Side-chain preferences of a minibinder against an acetyltransferase

The site on this acetyltransferase posed a problem of mixed chemistry. Its loops and strands placed aromatic and aliphatic side chains beside charged groups and exposed backbone, so a binder had to cover nonpolar surface without leaving polar atoms stripped of water and unpaired.

Target sequence: MDATVGLFPPFTSDFGRSIRFGRNVFINSGCRFQDQGGLTIGDGALIGHNTVIATLNHAMDPARRADLEPAPVVIGKDVWIGSNSTVTPGVTIGDGAVIGAGSVVTRDIPAGTAAVGSPARVVREVLPG

Starting sequence of the 63-residue minibinder: SREELFQEFLRMAKAGGIDLNDEKQMRLIRTIFDTIMATGGNYEEILDEMRMGVAFLRRVFSN

Modelled complex:
Amino acid sequence: MDATVGLFPPFTSDFGRSIRFGRNVFINSGCRFQDQGGLTIGDGALIGHNTVIATLNHAMDPARRADLEPAPVVIGKDVWIGSNSTVTPGVTIGDGAVIGAGSVVTRDIPAGTAAVGSPARVVREVLPG
Amino acid sequence: SREELFQEFLRMAKAGGIDLNDEKQMRLIRTIFDTIMATGGNYEEILDEMRMGVAFLRRVFSN
């Protein structure tokens, strides 16, 4: 892990070996990252308290519900994820995006936009693309 | 109050080197503050989000 990554305990990940951290990443306390499906966190990302990132889905077919389906999550450069947020499998959050605290991100978030809510919806552009 | 918190956020942003006279920077400050306030929370939680908001603003304006 790059020496410029600030990681505040308690922190939980399932394996820890499937997280790729950029430089100057800050992850506040209480975060839980499920990384088996792949997780990339870009340079300068700021992740607030108690944020959950999931990278595995259960199969939609009830007969196969026990099967786990990997869906990687990508957190862009200079992304800020507010505290108590959840990022669901397969989401890409574009560079410079801001996720409001307490949000549930179920869709990709365009670069340079702010999104809030459960489910998170883009409310404004914050940076030129 | 919301206005008191906004003035505190402005003071924190200014101390962090953000130009309050720059229209583009002020629009982002307002957007960030509105995002922080939209989620609610107690005073301590709001202060923590404001600190992270200033960190975000510094990173995007320093790059």

All structures and binding changes described here were predicted computationally, and none was observed experimentally. The binder met the site mainly through its second and third helices. Each variant carried one or more swaps in the binder and was compared with its parent, the current lead, meaning the best design up to that point.

1. The swap p.Phe56Tyr was predicted to improve binding greatly. In helix 3, phenylalanine had rested against target Trp80 and Val98. Tyrosine preserved that packing and added a hydrogen bond to the backbone of target Gly96, which plausibly helped anchor the ring in this version of the binder. The variant became the current lead.

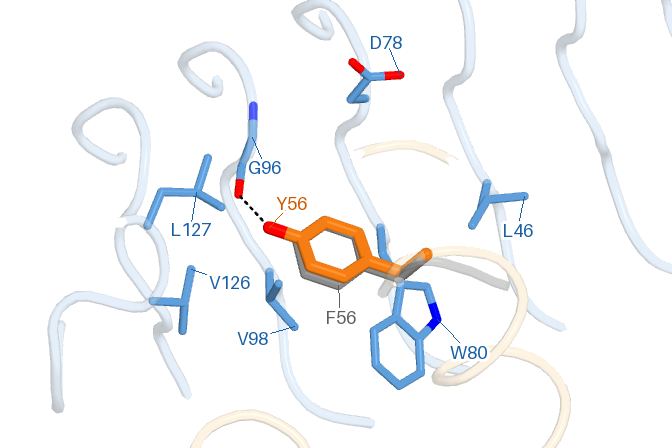
Binder p.Phe56Tyr near target Trp80, Gly96 and Val98, with the old side chain gray, the new one orange and target residues blue. These views use one predicted model apiece and draw its polar contacts as dashes; only those that persist from model to model count as bonds in the text.

2. With p.Arg59Lys, the modelled interface deteriorated sharply. Arginine, late in helix 3, had hydrogen-bonded to the backbone of target Asn24 and Gly44 while lying against Gly44 and Leu46. Lysine kept the charge, the packing and the Asn24 bond but lost the Gly44 bond, suggesting that its amine could not span the backbone as the broad guanidinium group had.

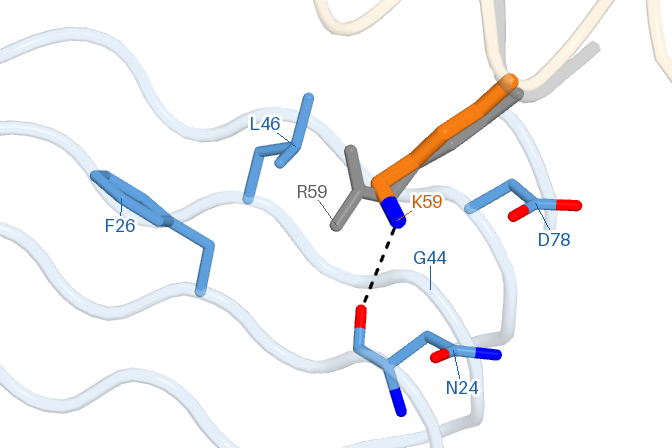
Binder p.Arg59Lys beside target Asn24, Gly44 and Leu46.

3. The combination p.Glu49Ala + p.Arg59Leu was predicted to be severely damaging. Glu49 of helix 3 had contacted target Trp80 and Ala101 and hydrogen-bonded to the side chain and backbone of Ser83. Neither new side chain could form hydrogen bonds, a plausible cause, but the binder could not be placed reliably and the swaps' effects could not be separated.

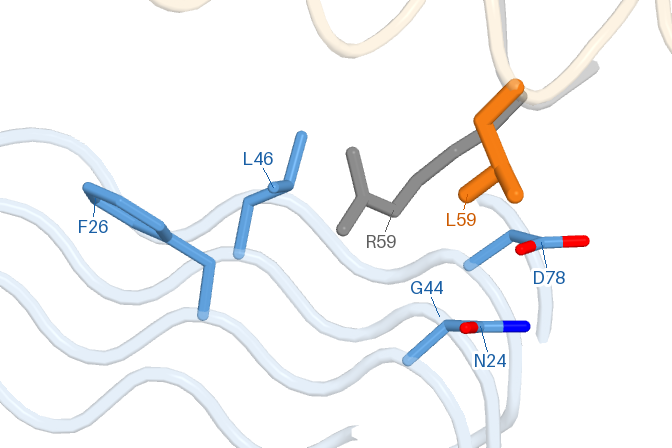
Binder p.Arg59Leu, overlaid on the current lead's pose, near target Asn24, Gly44 and Leu46.

4. The predicted effect of p.Asp34Asn + p.Tyr56His was strongly negative. Asp34 of helix 2 had only grazed target Arg124, whereas binder Tyr56 had engaged target Trp80, Val98 and Gly96. The smaller, more polar histidine may have suited that patch poorly, although no dependable complex emerged and neither swap was examined alone.

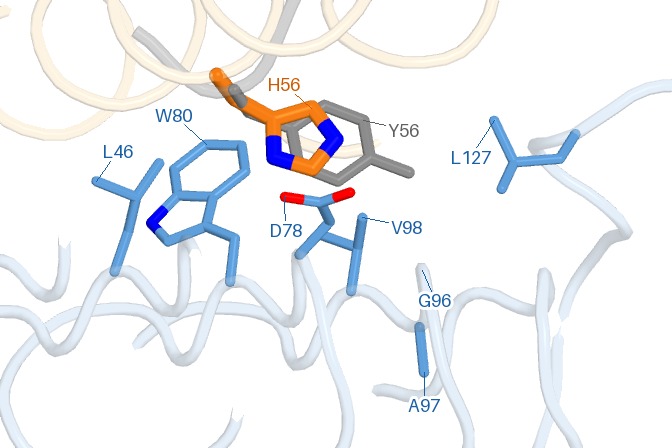
Binder p.Tyr56His, superimposed on the current lead's pose, among target Trp80, Gly96 and Val98.

5. Together, p.Asp34Glu + p.Glu49Tyr were predicted to impair binding greatly. Binder residue 34 still only brushed target Arg124. Binder Tyr49 retained contact with target Ala101 but gave up the Trp80 packing and Ser83 hydrogen bonds, while binder Thr39 parted from target Val116. These losses pointed to a poor fit for the bulky ring at position 49.

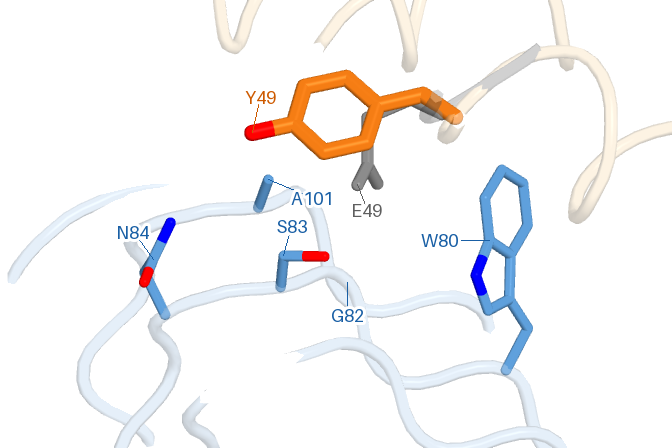
Binder p.Glu49Tyr with target Trp80, Ser83 and Ala101.

6. The pair p.Leu28Gly + p.Ala38Glu was predicted to be advantageous. In helix 2, glycine surrendered most of leucine's contact with target Val126 and Leu127, while Glu38 formed a salt bridge to target Arg124 where alanine had lacked a steady partner. Binder Thr31 gained a hydrogen bond to the Val126 backbone, and binder Tyr56 and Phe61 reached Val126 and Leu127, respectively, although binder Ala55 left target Leu46. Either the charge pairing or the repacking could have contributed, and both swaps were carried forward.

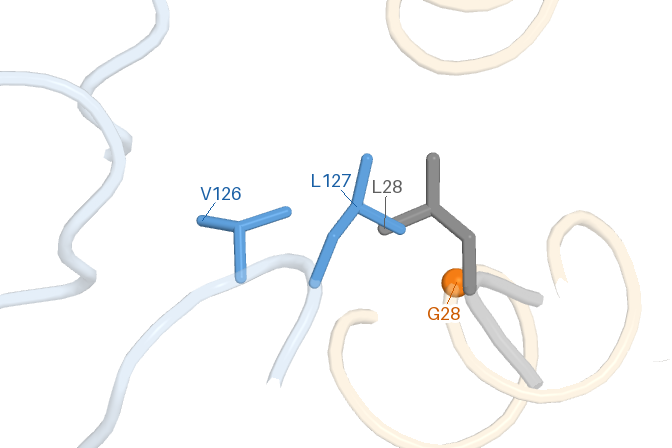
Binder p.Leu28Gly next to target Val126 and Leu127.

7. With p.Gly28Val + p.Thr31Ala + p.Thr39Ala, the modelled interface improved. Along helix 2, Val28 met target Leu127, Ala31 stayed against target Val126 without threonine's hydrogen bond or Arg124 contact, and Ala39 still covered target Gly100 and Ala101. Binder Thr35 and Ala55 picked up target Ala114 and Leu46, respectively, while the recently gained contacts of binder Tyr56 and Phe61 lapsed. Alanine favors helices more than threonine does, which may have helped, but no swap could be credited individually. All three entered the current lead.

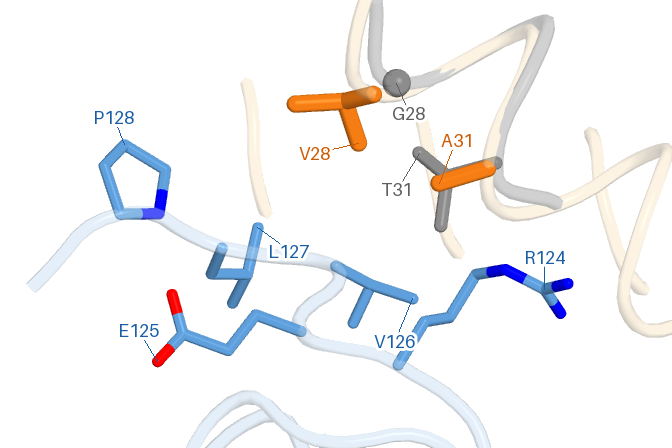
Binder p.Gly28Val and p.Thr31Ala alongside target Arg124, Val126 and Leu127.

8. For p.Ala31Tyr + p.Glu49Val, the predicted effect was negative and large. Binder Ala31 had sat against target Val126, where tyrosine may have been too bulky, and valine could not reproduce the hydrogen bond from binder Glu49 to target Ser83. Both explanations remained tentative because the variant's position on the target was uncertain.

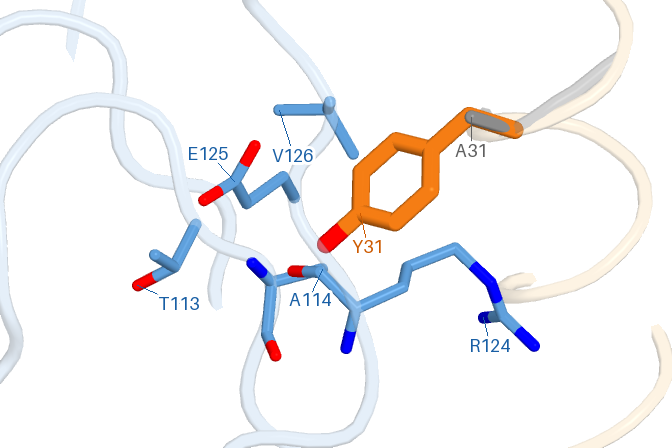
Binder p.Ala31Tyr, mapped onto the current lead's pose, near target Arg124 and Val126.

9. On its own, p.Asp34Glu was predicted to be tolerated, with little change. The longer side chain turned a glancing contact with target Arg124 into a salt bridge, perhaps a redundant one, since binder Glu38 already paired with that arginine. The current lead kept Asp34.

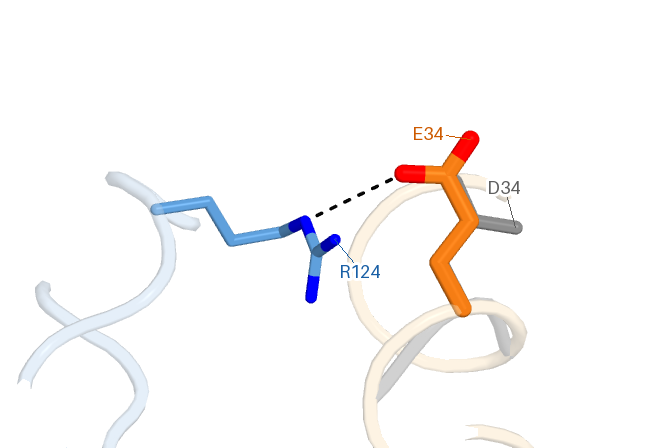
Binder p.Asp34Glu and target Arg124.

10. The swap p.Val28Ala left predicted binding essentially unchanged. Alanine only skimmed target Val126 and Leu127, giving up valine's packing against the latter. Binder Ala31 gained contact with target Arg124, and binder Ile32 with target Trp80 and Val98, whereas binder Ala55 lost target Leu46 and binder Asn63 lost its hydrogen bond to target Asp78. These shifts may have cancelled out, and Val28 was retained.

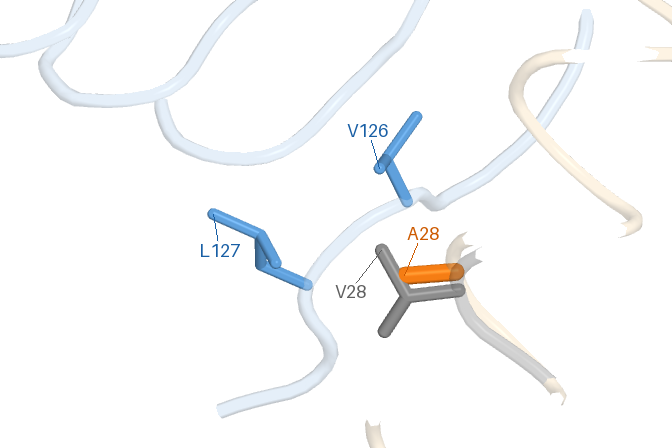
Binder p.Val28Ala beside target Val126 and Leu127.

11. Combining p.Glu49Tyr + p.Gly53Glu + p.Val60Ala was predicted to be highly damaging. These helix 3 swaps removed the carboxylate that bonded to target Ser83, introduced a charge where glycine had lightly touched target Trp80, and shortened the side chain facing target Leu127. Any of them might have mattered, and there was no trustworthy bound structure to distinguish among them.

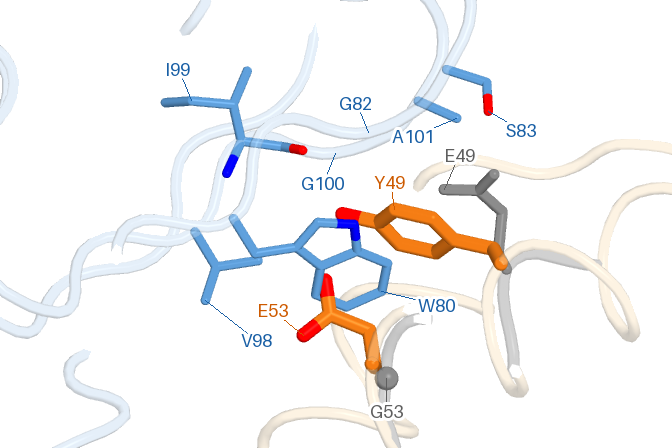
Binder p.Glu49Tyr and p.Gly53Glu, overlaid on the current lead's pose, near target Trp80, Ser83 and Ala101.

12. The swap p.Tyr56Val was predicted to impair binding severely. Valine touched target Leu46 and Trp80 but no longer reached Val98 or Gly96, forfeiting the backbone hydrogen bond as well, and binder Ala55 lost its contact with Leu46. A short, branched side chain apparently could not cover the surface that the aromatic ring had spanned.

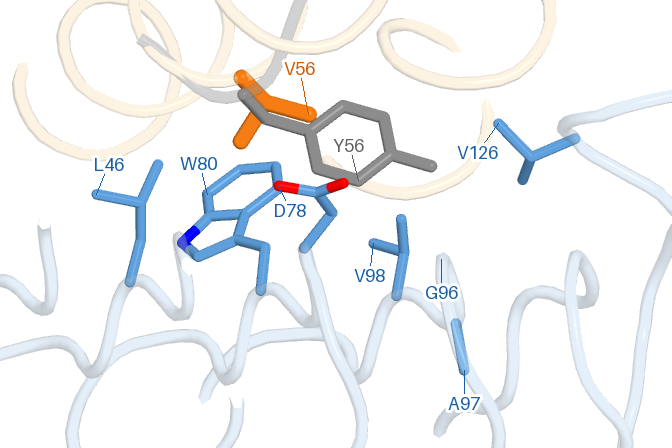
Binder p.Tyr56Val among target Leu46, Trp80, Gly96 and Val98.

13. With p.Thr35Tyr + p.Met52Gln, the modelled interface deteriorated greatly. In helix 2, Tyr35 exchanged threonine's contacts with target Ala114 and Arg124 for packing against Trp80, Val98, Gly100 and Val116 and a hydrogen bond to the Ile99 backbone. In helix 3, Gln52 stayed on target Trp80 and hydrogen-bonded to it, but lost methionine's contacts with Phe26 and Leu46. Binder Ala39 also left target Gly100 and Ala101, and binder Glu49 left Trp80. Displacement by the large ring, lost nonpolar coverage, or both may have outweighed the additions.

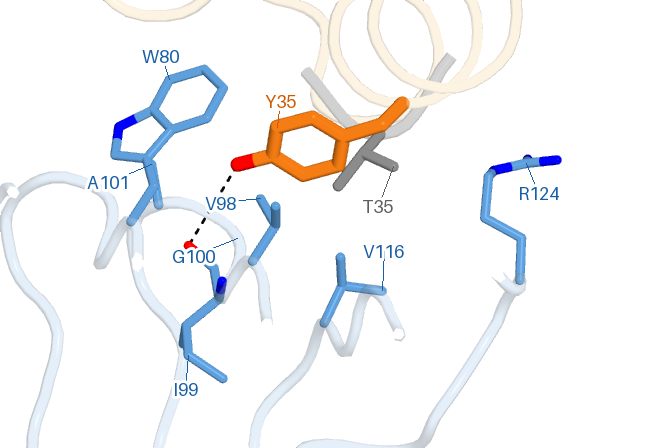
Binder p.Thr35Tyr with target Trp80, Val98, Ile99, Gly100 and Val116.

14. The predicted effect of p.Glu38Ile was roughly neutral. Isoleucine abandoned the salt bridge to target Arg124 and settled against target Val116 and Val123, suggesting that nonpolar packing could substitute for charge pairing here. The swap was not carried forward.

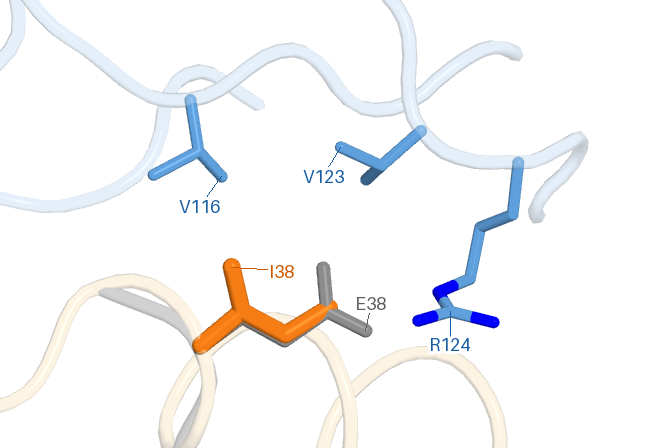
Binder p.Glu38Ile near target Val116, Val123 and Arg124.

15. The swap p.Glu38Asp was predicted to be tolerated, without clear gain. Aspartate maintained the salt bridge to target Arg124 and also touched Val116, so the exact length of the acid seemed unimportant. Glu38 stayed in the current lead.

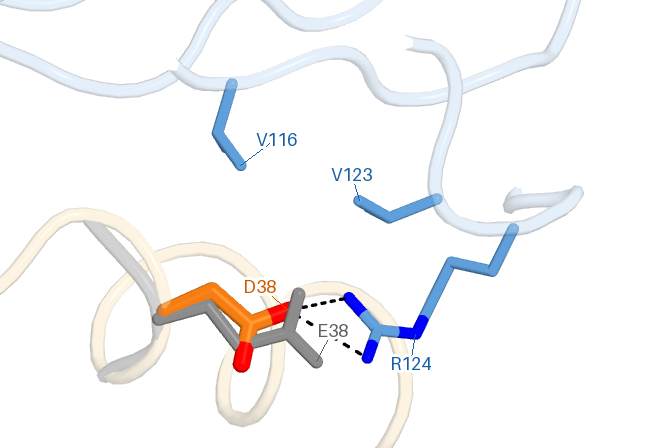
Binder p.Glu38Asp beside target Val116, Val123 and Arg124.

16. The reversal p.Tyr56Phe made little difference to predicted binding. Phenylalanine lost the hydrogen bond to target Gly96 but remained against Trp80, Gly96 and Val98. The hydroxyl's large benefit in variant 1 therefore appeared to depend on the surrounding sequence, since altered in helix 2, although the contacts did not fully explain why. Tyr56 was kept.

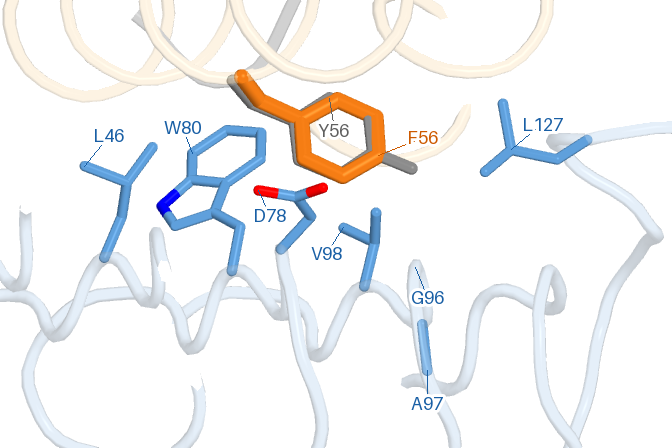
Binder p.Tyr56Phe among target Trp80, Gly96 and Val98.

17. The pair p.Glu38Asp + p.Met52Glu was predicted to impair binding. Binder Asp38 made the same contacts as when tolerated alone, implicating Glu52, which hydrogen-bonded to target Asn28 and Trp80 but no longer covered Phe26 and Leu46. Binder Tyr56 redirected its hydrogen bond from target Gly96 to the Asp78 backbone, and binder Glu49 and Ala55 lost packing, although binder Ile32 reached target Val98. A carboxylate probably suited this hydrophobic patch less well than methionine.

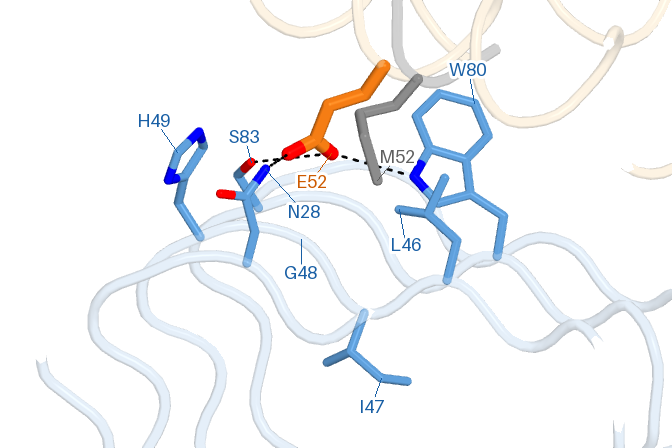
Binder p.Met52Glu with target Asn28, Leu46 and Trp80.

The best design overall was variant 7, which had a confidently modelled interface and was predicted to bind far better than the start. It differed from the start by p.Leu28Val + p.Thr31Ala + p.Ala38Glu + p.Thr39Ala + p.Phe56Tyr.

Final sequence: SREELFQEFLRMAKAGGIDLNDEKQMRVIRAIFDTIMEAGGNYEEILDEMRMGVAYLRRVFSN

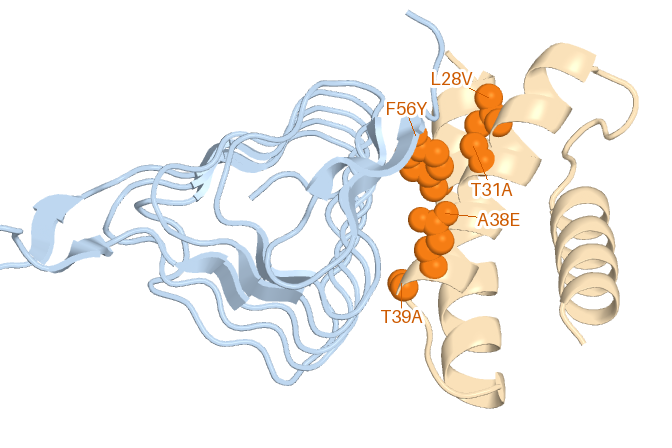
The whole final complex, with the target pale blue, the binder pale orange and side chains that differ from the start as orange spheres.

Taken together, the predictions favored an interface carried by binder helix 3. Position 56 called for tyrosine or phenylalanine over target Trp80 and Val98, and position 59 for arginine against the backbone of target Asn24 and Gly44. Methionine was favored at position 52, across target Phe26, Leu46 and Trp80, and glutamate at position 49, bonded to target Ser83, although both preferences were inferred from combined swaps.

Helix 2 was more permissive, accepting valine or alanine at 28, alanine at 31 and 39, either acid at 34, and an acid or isoleucine at 38 near target Arg124. The predictions argued against valine at 56 and even the conservative lysine at 59. With less certainty, they also disfavored polar replacements at 52, loss of the acid at 49, and bulky rings at 31 or 35.